Engineer: The target is penicillin-binding protein activator LpoB, from Planctomycetota.

Target sequence: MNTPRPLVKRLGSMLSVGVLLAGLISGCGAPSRSESGQHSPFSQQFRAIAIPVFANSTPDRKIAPNITEALIKEIQTFTPWKVTGQGQADTILRGTVTQYRLVLLSKDPTTGLANEMMVEATINFDWVNLKTGESLVKRSGFAASALFTPSRPLQQPIDLGRFQVAQTMAREIVDTLQADW

Starting minibinder: SLMIRYISDKINELMAAESIDELKATYARVMEETAQNPDFDEKEKDEIRIVLKQMFGYFLAELEEEANQ

Modelled complex:
Amino acid sequence: MNTPRPLVKRLGSMLSVGVLLAGLISGCGAPSRSESGQHSPFSQQFRAIAIPVFANSTPDRKIAPNITEALIKEIQTFTPWKVTGQGQADTILRGTVTQYRLVLLSKDPTTGLANEMMVEATINFDWVNLKTGESLVKRSGFAASALFTPSRPLQQPIDLGRFQVAQTMAREIVDTLQADW
Amino acid sequence: SLMIRYISDKINELMAAESIDELKATYARVMEETAQNPDFDEKEKDEIRIVLKQMFGYFLAELEEEANQ
Repeated sequence: MNTPRPLVKRLGSMLSVGVLLAGLISGCGAPSRSESGQHSPFSQQFRAIAIPVFANSTPDRKIAPNITEALIKEIQTFTPWKVTGQGQADTILRGTVTQYRLVLLSKDPTTGLANEMMVEATINFDWVNLKTGESLVKRSGFAASALFTPSRPLQQPIDLGRFQVAQTMAREIVDTLQADW
Repeated sequence: SLMIRYISDKINELMAAESIDELKATYARVMEETAQNPDFDEKEKDEIRIVLKQMFGYFLAELEEEANQ
């Protein structure tokens, strides 16, 4: 049986555990709500966002444009915001990719070949209200990763790992923009 | 571990190559560095070289595909 989780506002669920109840009942300065980014107050305040291509401080030339493109698509899919040029935008999201690297996680004990690898990307980003100049959300060292298997039988291409990490990064950024208010 | 970190660092040097010539040059340097590295015994160097050879071939194939597109 797969019942949807009740909202944090459901009293019955909140009152069964003391620590949980205290957090839910206090209400004051309510913790970051699981009211998802789909219902964020910013979804109603802002209409247009500019997303210039992220700056790139890594040797990989593809990661920054890949993250930027994934981010634009994620915004268009999961927010009411329109992606526009800076002159028509309410806000601007600026970022820099500061690290893009592979990490070996395991070797096949029989062949000695790389079995599982992780692609990791790290960014800094700053989401700014263009009318006030105020940072709405700012993060440093914001990281995402994806797994891939370079060895047989899967033998996944590295472009898949780059694509997956860019998609994961974009989703996590958008979740942060919508949830952290 | 020290070996896993070393392998990862060298894989990233290979990944950064932007041409086949650069990749081959980086591979040659990395293999020489591995041979001379006092932190690893000969079994460990063999294990390292197995993975670096694998990943050299992996990145070479990617660069060859890009050249043909």

Analyst: Every structure and binding outcome here is a prediction from a modeled interface, not a measurement.

Engineer: The first trial changes the binder from D to Q at position 9, M to L at 15 and Y to I at 58. What happens?

Analyst: Beforehand, D9 forms a salt bridge with target R101, M15 rests against target Y100 and L102, and Y58 lies along target P150 and Q156 to I158, making backbone hydrogen bonds. The calculation favors the variant, which becomes the working design. L15 adds contact with target R101, binder Q54 bonds to target S151, and binder F59 reaches target I158. These gains may outweigh losing the salt bridge and the tyrosine's bonds, but no substitution can take sole credit.

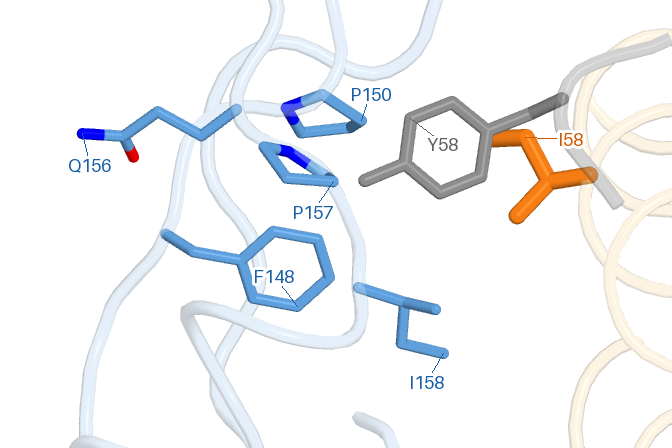
Y to I at position 58, with the old side chain gray, the new one orange, and target F148, P150, Q156, P157 and I158 blue. Here and below, any dashes link polar atoms that lie close in one sampled model; a bond that most other predictions lack is treated as absent in the text.

Engineer: What about I to N at position 4, I to Q at 11 and I to L at 58?

Analyst: On the target, these isoleucines touch L104, the L102 and M117 pair, and I158, respectively. The set is strongly disfavored. L58 keeps its partner, but N4 only grazes the target and Q11 loses target L102. Polar amides probably cover this hydrophobic strand poorly.

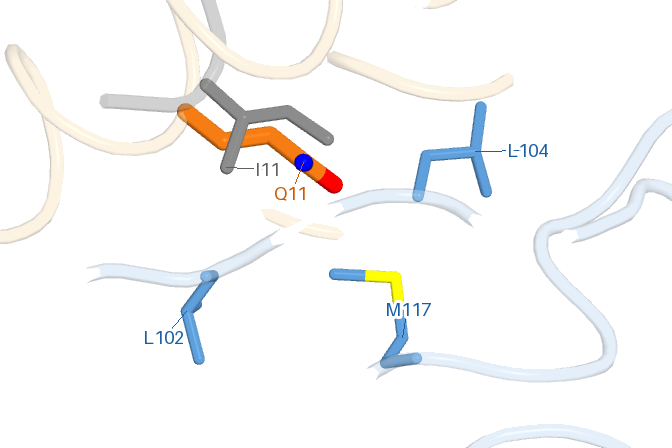
I to Q at position 11, beside target L102, L104 and M117.

Engineer: And E to F at position 47 with E to Y at 65?

Analyst: E47 pairs with target K107, while E65 sits near the like-charged target D159. The calculation strongly disfavors the change and cannot place the binder reliably. Losing the salt bridge may cost more than easing the repulsion gains.

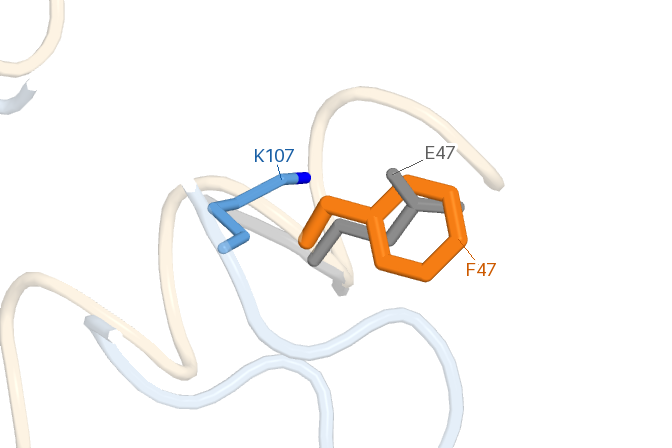
E to F at position 47, with target K107.

Engineer: How do I to W at position 4, I to L at 11 and E to Y at 62 fare?

Analyst: The isoleucines cover target L104, L102 and M117, and E62 forms salt bridges with target K62 and R162. This trial is heavily disfavored. W4 spreads across target L104 to K107, but L11 loses target L102, and Y62 trades the bridges for contact with target I158 and D159. Either loss could contribute.

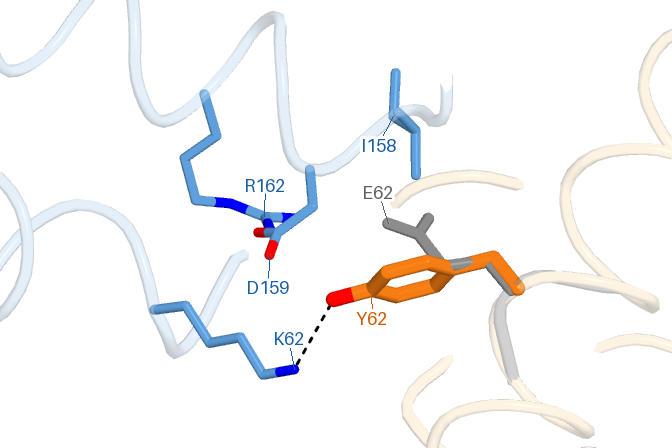
E to Y at position 62 near target K62, I158, D159 and R162, with the old binder laid onto the new pose.

Engineer: Next is I to H at position 4, E to R at 62 and E to D at 66.

Analyst: I4 touches target L104, E62 bridges to target K62 and R162, and E66 leans on that same lysine. The calculation has no clear preference, so the working design stays. H4 retains its contact, R62 has no stable partner, and D66 gains a salt bridge to target K62, perhaps compensating.

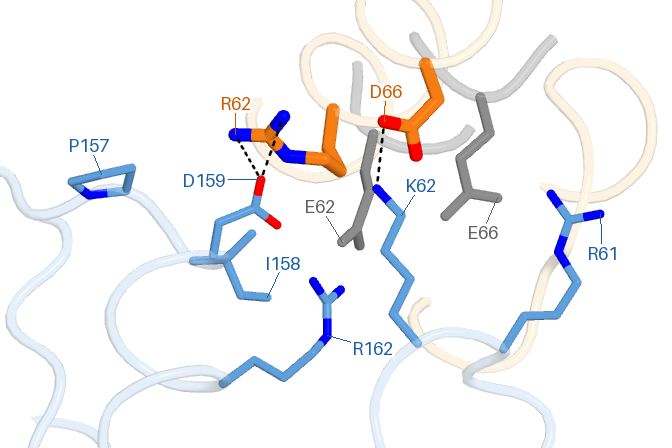
E to R at position 62 and E to D at 66, near target R61, K62, D159 and R162.

Engineer: What of N to Q at position 12 and A to V at 16?

Analyst: N12 contacts target R101 and hydrogen-bonds to the backbone of target L102; A16 skims target P59. The pair is strongly disfavored. Yet Q12 keeps those contacts and adds a bond to the target's Y100 backbone, and V16 settles against target P59. Binder E18 loses that proline, but the contacts do not explain so large a drop.

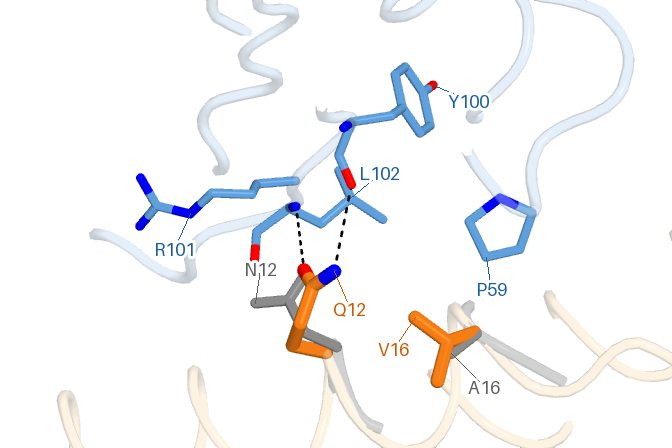
N to Q at position 12 and A to V at 16, with target P59, Y100, R101 and L102.

Engineer: Then L to H at position 15, I to A at 50 and I to Y at 58?

Analyst: L15 lies over target Y100 to L102, I50 meets target G112, and I58 meets target I158. The variant is neither favored nor disfavored, and is not kept. H15 hydrogen-bonds to target D60 and Y58 adds target P157, while A50 hardly reaches the target loop. Gains and losses may cancel.

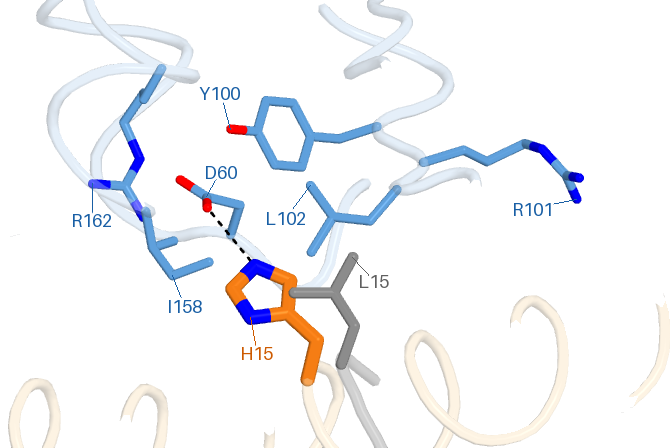
L to H at position 15, among target D60, Y100, R101 and L102.

Engineer: How about E to L at position 47 and E to D at 66?

Analyst: E47 has its salt bridge to target K107, and E66 touches target K62. The calculation heavily disfavors this, and no dependable binding arrangement emerges. Since D66 appears in an earlier neutral trial, removing the charge at 47 is the likelier cause.

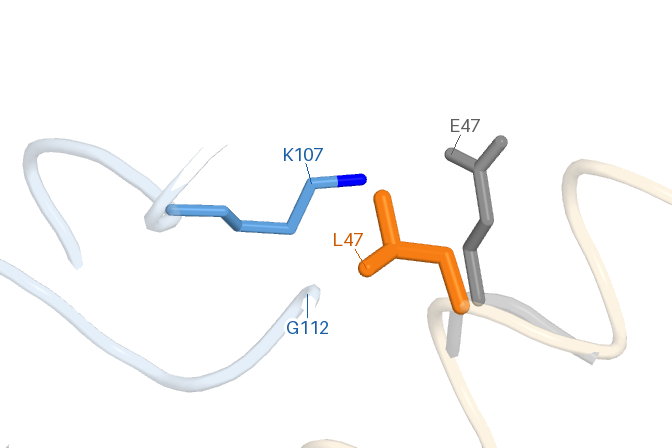
E to L at position 47 near target K107 and G112, with the variant laid onto the earlier design's pose.

Engineer: And L to I at position 15, A to I at 16 and E to T at 66?

Analyst: L15 spans target Y100 to L102, A16 brushes target P59, and E66 rests on target K62. Together the substitutions are strongly disfavored. I16 contacts the proline, but I15 retains only target Y100 and T66 scarcely reaches the target. All the new residues branch close to the backbone, which may also strain the binder's helices.

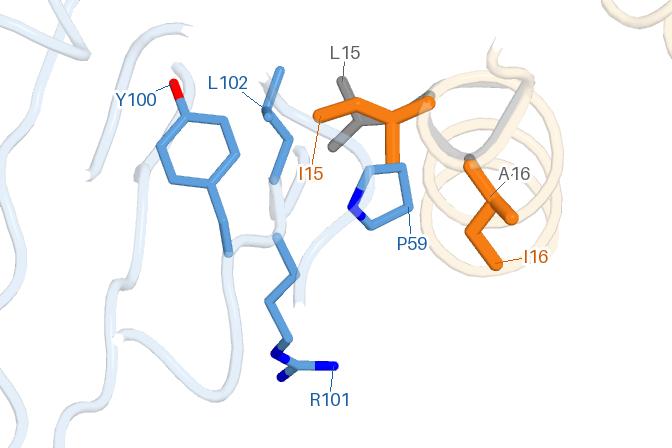
L to I at position 15 and A to I at 16, with target P59, Y100, R101 and L102.

Engineer: What follows from M to Y at position 3, S to F at 8 and V to Y at 51?

Analyst: V51 contacts target K107, M3 grazes it, and S8 hydrogen-bonds to the target's L104 backbone. The calculation disfavors this by a wide margin. The binder adopts a different pose, with F8 near target P65 and I72 and Y51 against target P52 and V53. The rings probably do not all fit the original interface.

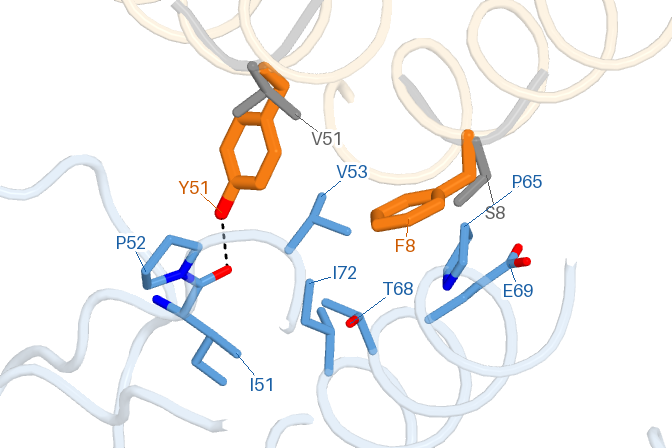
S to F at position 8 and V to Y at 51 near target P52, V53, P65 and I72, with the old binder laid onto the new pose.

Engineer: Consider I to L at position 11, L to E at 15 and E to D at 47.

Analyst: I11 and L15 share target L102, and E47 pairs with target K107. The variant is strongly disfavored, and its placement is uncertain. Possibly E15 puts charge against a hydrophobic patch while the shorter D47 struggles to reach the lysine.

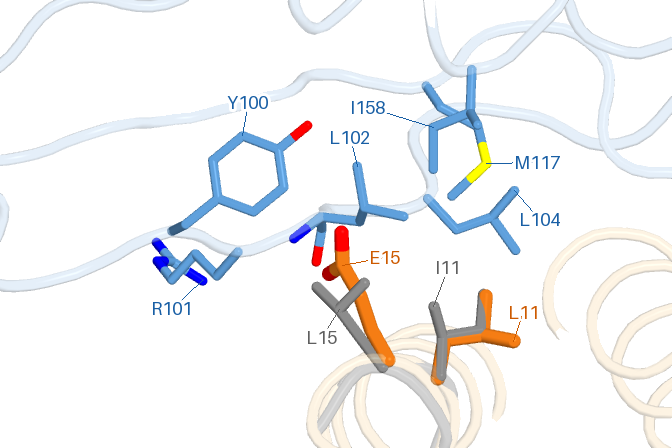
L to E at position 15 and I to L at 11 near target Y100, L102 and M117, with the variant laid onto the earlier design's pose.

Engineer: What about M to D at position 3, I to M at 58 and E to W at 66?

Analyst: M3 skims target K107, I58 touches target I158, and E66 touches target K62. The calculation rates this about even, leaving the working design unchanged. D3 gains a salt bridge to target K107, M58 keeps its partner, and W66 lies against target R61. These positions seem to allow some variety.

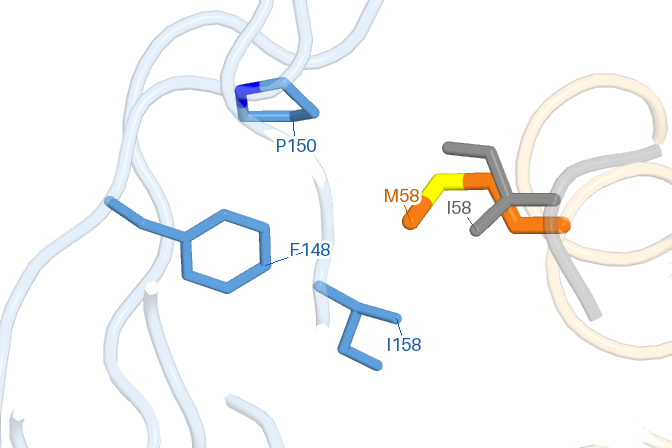
I to M at position 58, with target F148, P150 and I158.

Engineer: And S to F at position 8 with I to A at 11?

Analyst: S8 bonds to the target's L104 backbone, and I11 sits against target L102 and M117. This pair is heavily disfavored, with no trustworthy model of the complex. Phenylalanine's side chain cannot make that bond and alanine covers little surface, so both may loosen the predicted hold on the strand.

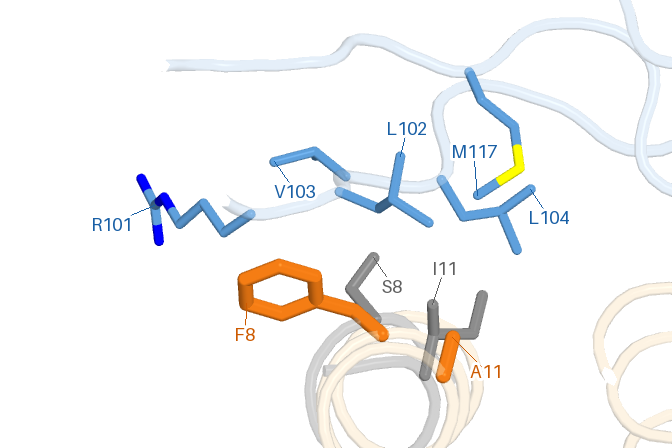
S to F at position 8 and I to A at 11, beside target R101 to L104 and M117.

Engineer: Next, N to Q at position 12, I to W at 58 and F to L at 59.

Analyst: N12 bonds to the target's L102 backbone, I58 touches target I158, and F59 contacts both residues. The calculation disfavors the set. Q12 keeps the bond and W58 adds target M117, P150 and P157, but L59 loses steady contact. Binder I11, L15 and Q54 also shed contacts, suggesting that the redistributed bulk disturbs nearby packing.

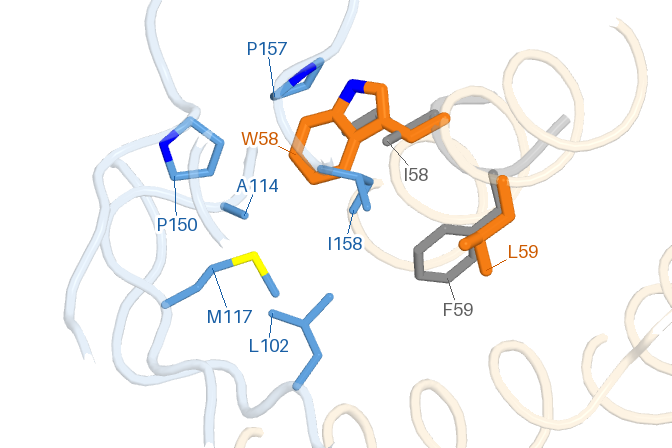
I to W at position 58 and F to L at 59, among target L102, M117, P150, P157 and I158.

Engineer: How does I to Y at both positions 4 and 58 fare?

Analyst: I4 touches only target L104, and I58 only target I158. The pair is favored by the calculation and enters the working design. Y4 stretches along target L104 to K107, bonding to the lysine's backbone. Y58 contacts target P150, Q155 and I158, bonding to the proline's backbone. A ring tipped with a hydroxyl plausibly suits both surfaces, though neither substitution is tested alone.

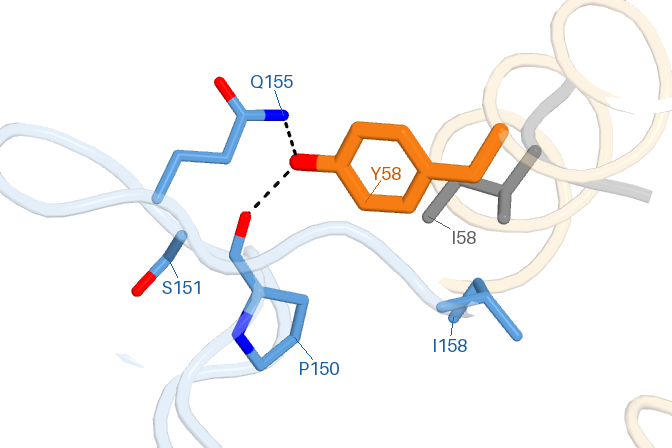
I to Y at position 58, with target P150, S151, Q155 and I158.

Engineer: Then S to M at position 8, Q to L at 54 and E to Y at 62?

Analyst: S8 and Q54 bond to the target backbone at L104 and A114, respectively, and E62 pairs with target K62 and R162. The calculation strongly disfavors this and leaves the binder's position unresolved. Removing those polar anchors together is the likely reason.

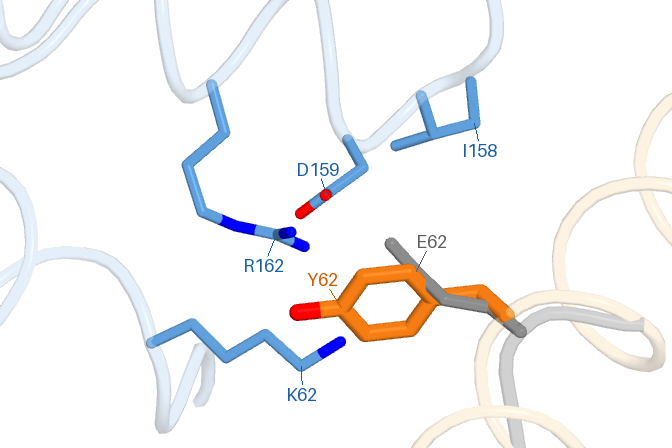
E to Y at position 62 near target K62, I158, D159 and R162, with the variant laid onto the earlier design's pose.

Engineer: What of M to Q at position 3, S to N at 8 and L to H at 15?

Analyst: M3 brushes target K107, S8 bonds to the target's L104 backbone, and L15 now rests on target Y100. The result is essentially a tie, so nothing carries forward. Q3 bonds to target K107 and H15 to target D60, while binder I11 loses target M117. N8 preserves the backbone bond, which may be why it is tolerated.

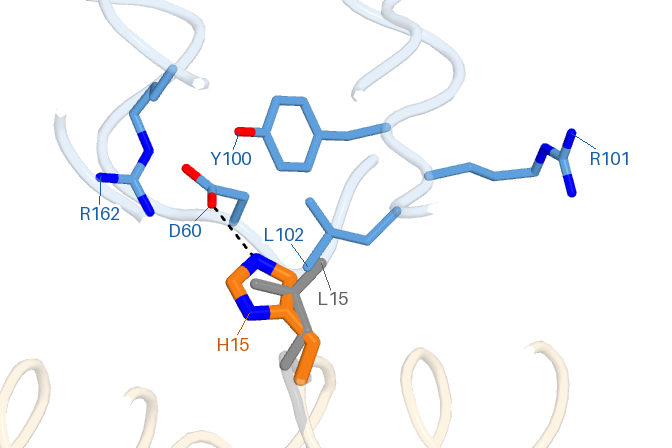
L to H at position 15, near target D60, Y100, R101, L102 and R162.

Engineer: And L to H at position 15, E to P at 18 and S to N at 19?

Analyst: L15 contacts target Y100; in the binder's loop, E18 grazes target R61 and S19 has no lasting partner. The calculation favors this set, and it is kept. H15 retains target Y100 and bonds to target D60, P18 makes a backbone hydrogen bond with target R61, and N19 remains unengaged. H15 also appears in neutral trials, so the loop may matter, perhaps through stiffening by proline, but that is not isolated.

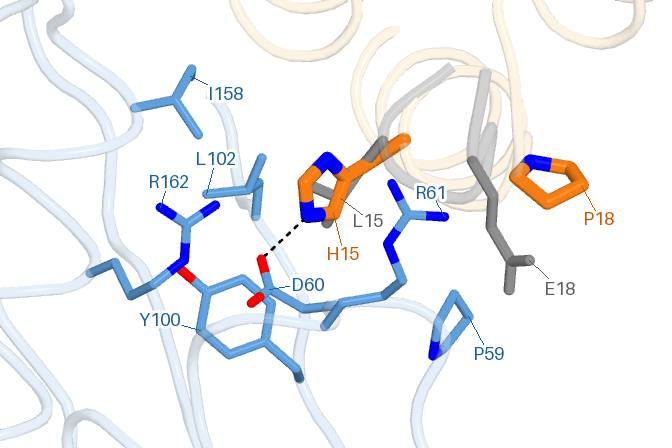
L to H at position 15 and E to P at 18, with target P59, D60, R61 and Y100.

Engineer: Which design ranks highest overall?

Analyst: That working design, which the calculation strongly favors over the start. It carries Y4, Q9, H15, P18 and N19, with position 58 back to tyrosine.

Its sequence: SLMYRYISQKINELHAAPNIDELKATYARVMEETAQNPDFDEKEKDEIRIVLKQMFGYFLAELEEEANQ

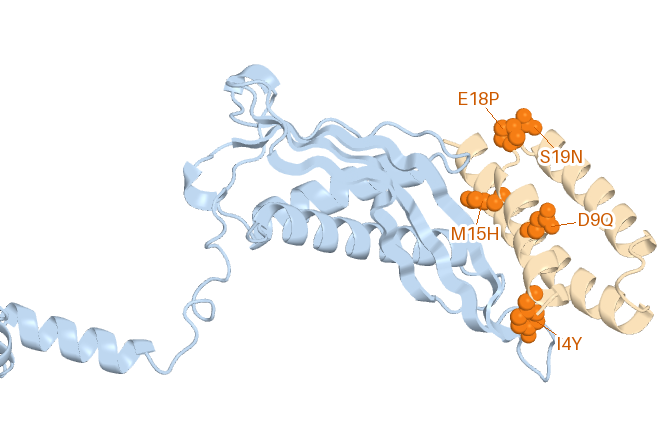
The whole final complex, with the target pale blue, the binder pale orange, and side chains that differ from the start as orange spheres.

Engineer: What does this target want from a binder?

Analyst: The predictions favor a first helix that covers the target's Y100 to K107 strand and bonds to its backbone. On the binder, that means tyrosine at 4, isoleucines at 7 and 11, a small polar residue at 8 and asparagine at 12. Leucine or histidine fits at 15, with histidine reaching target D60, and proline is accommodated at 18.

On the binder's third helix, they favor glutamate at 47 for target K107, glutamine at 54 for the target's A114 backbone, and phenylalanine at 59 for target L102 and I158. Position 58 accepts tyrosine, isoleucine or methionine, and acidic residues at 62 and 66 complement target R61, K62 and R162.

They argue against bulky hydrophobic residues at 8, branched ones at 16, and replacing binder I11, N12 or E47. Because every trial combines substitutions, each single-position preference remains an inference.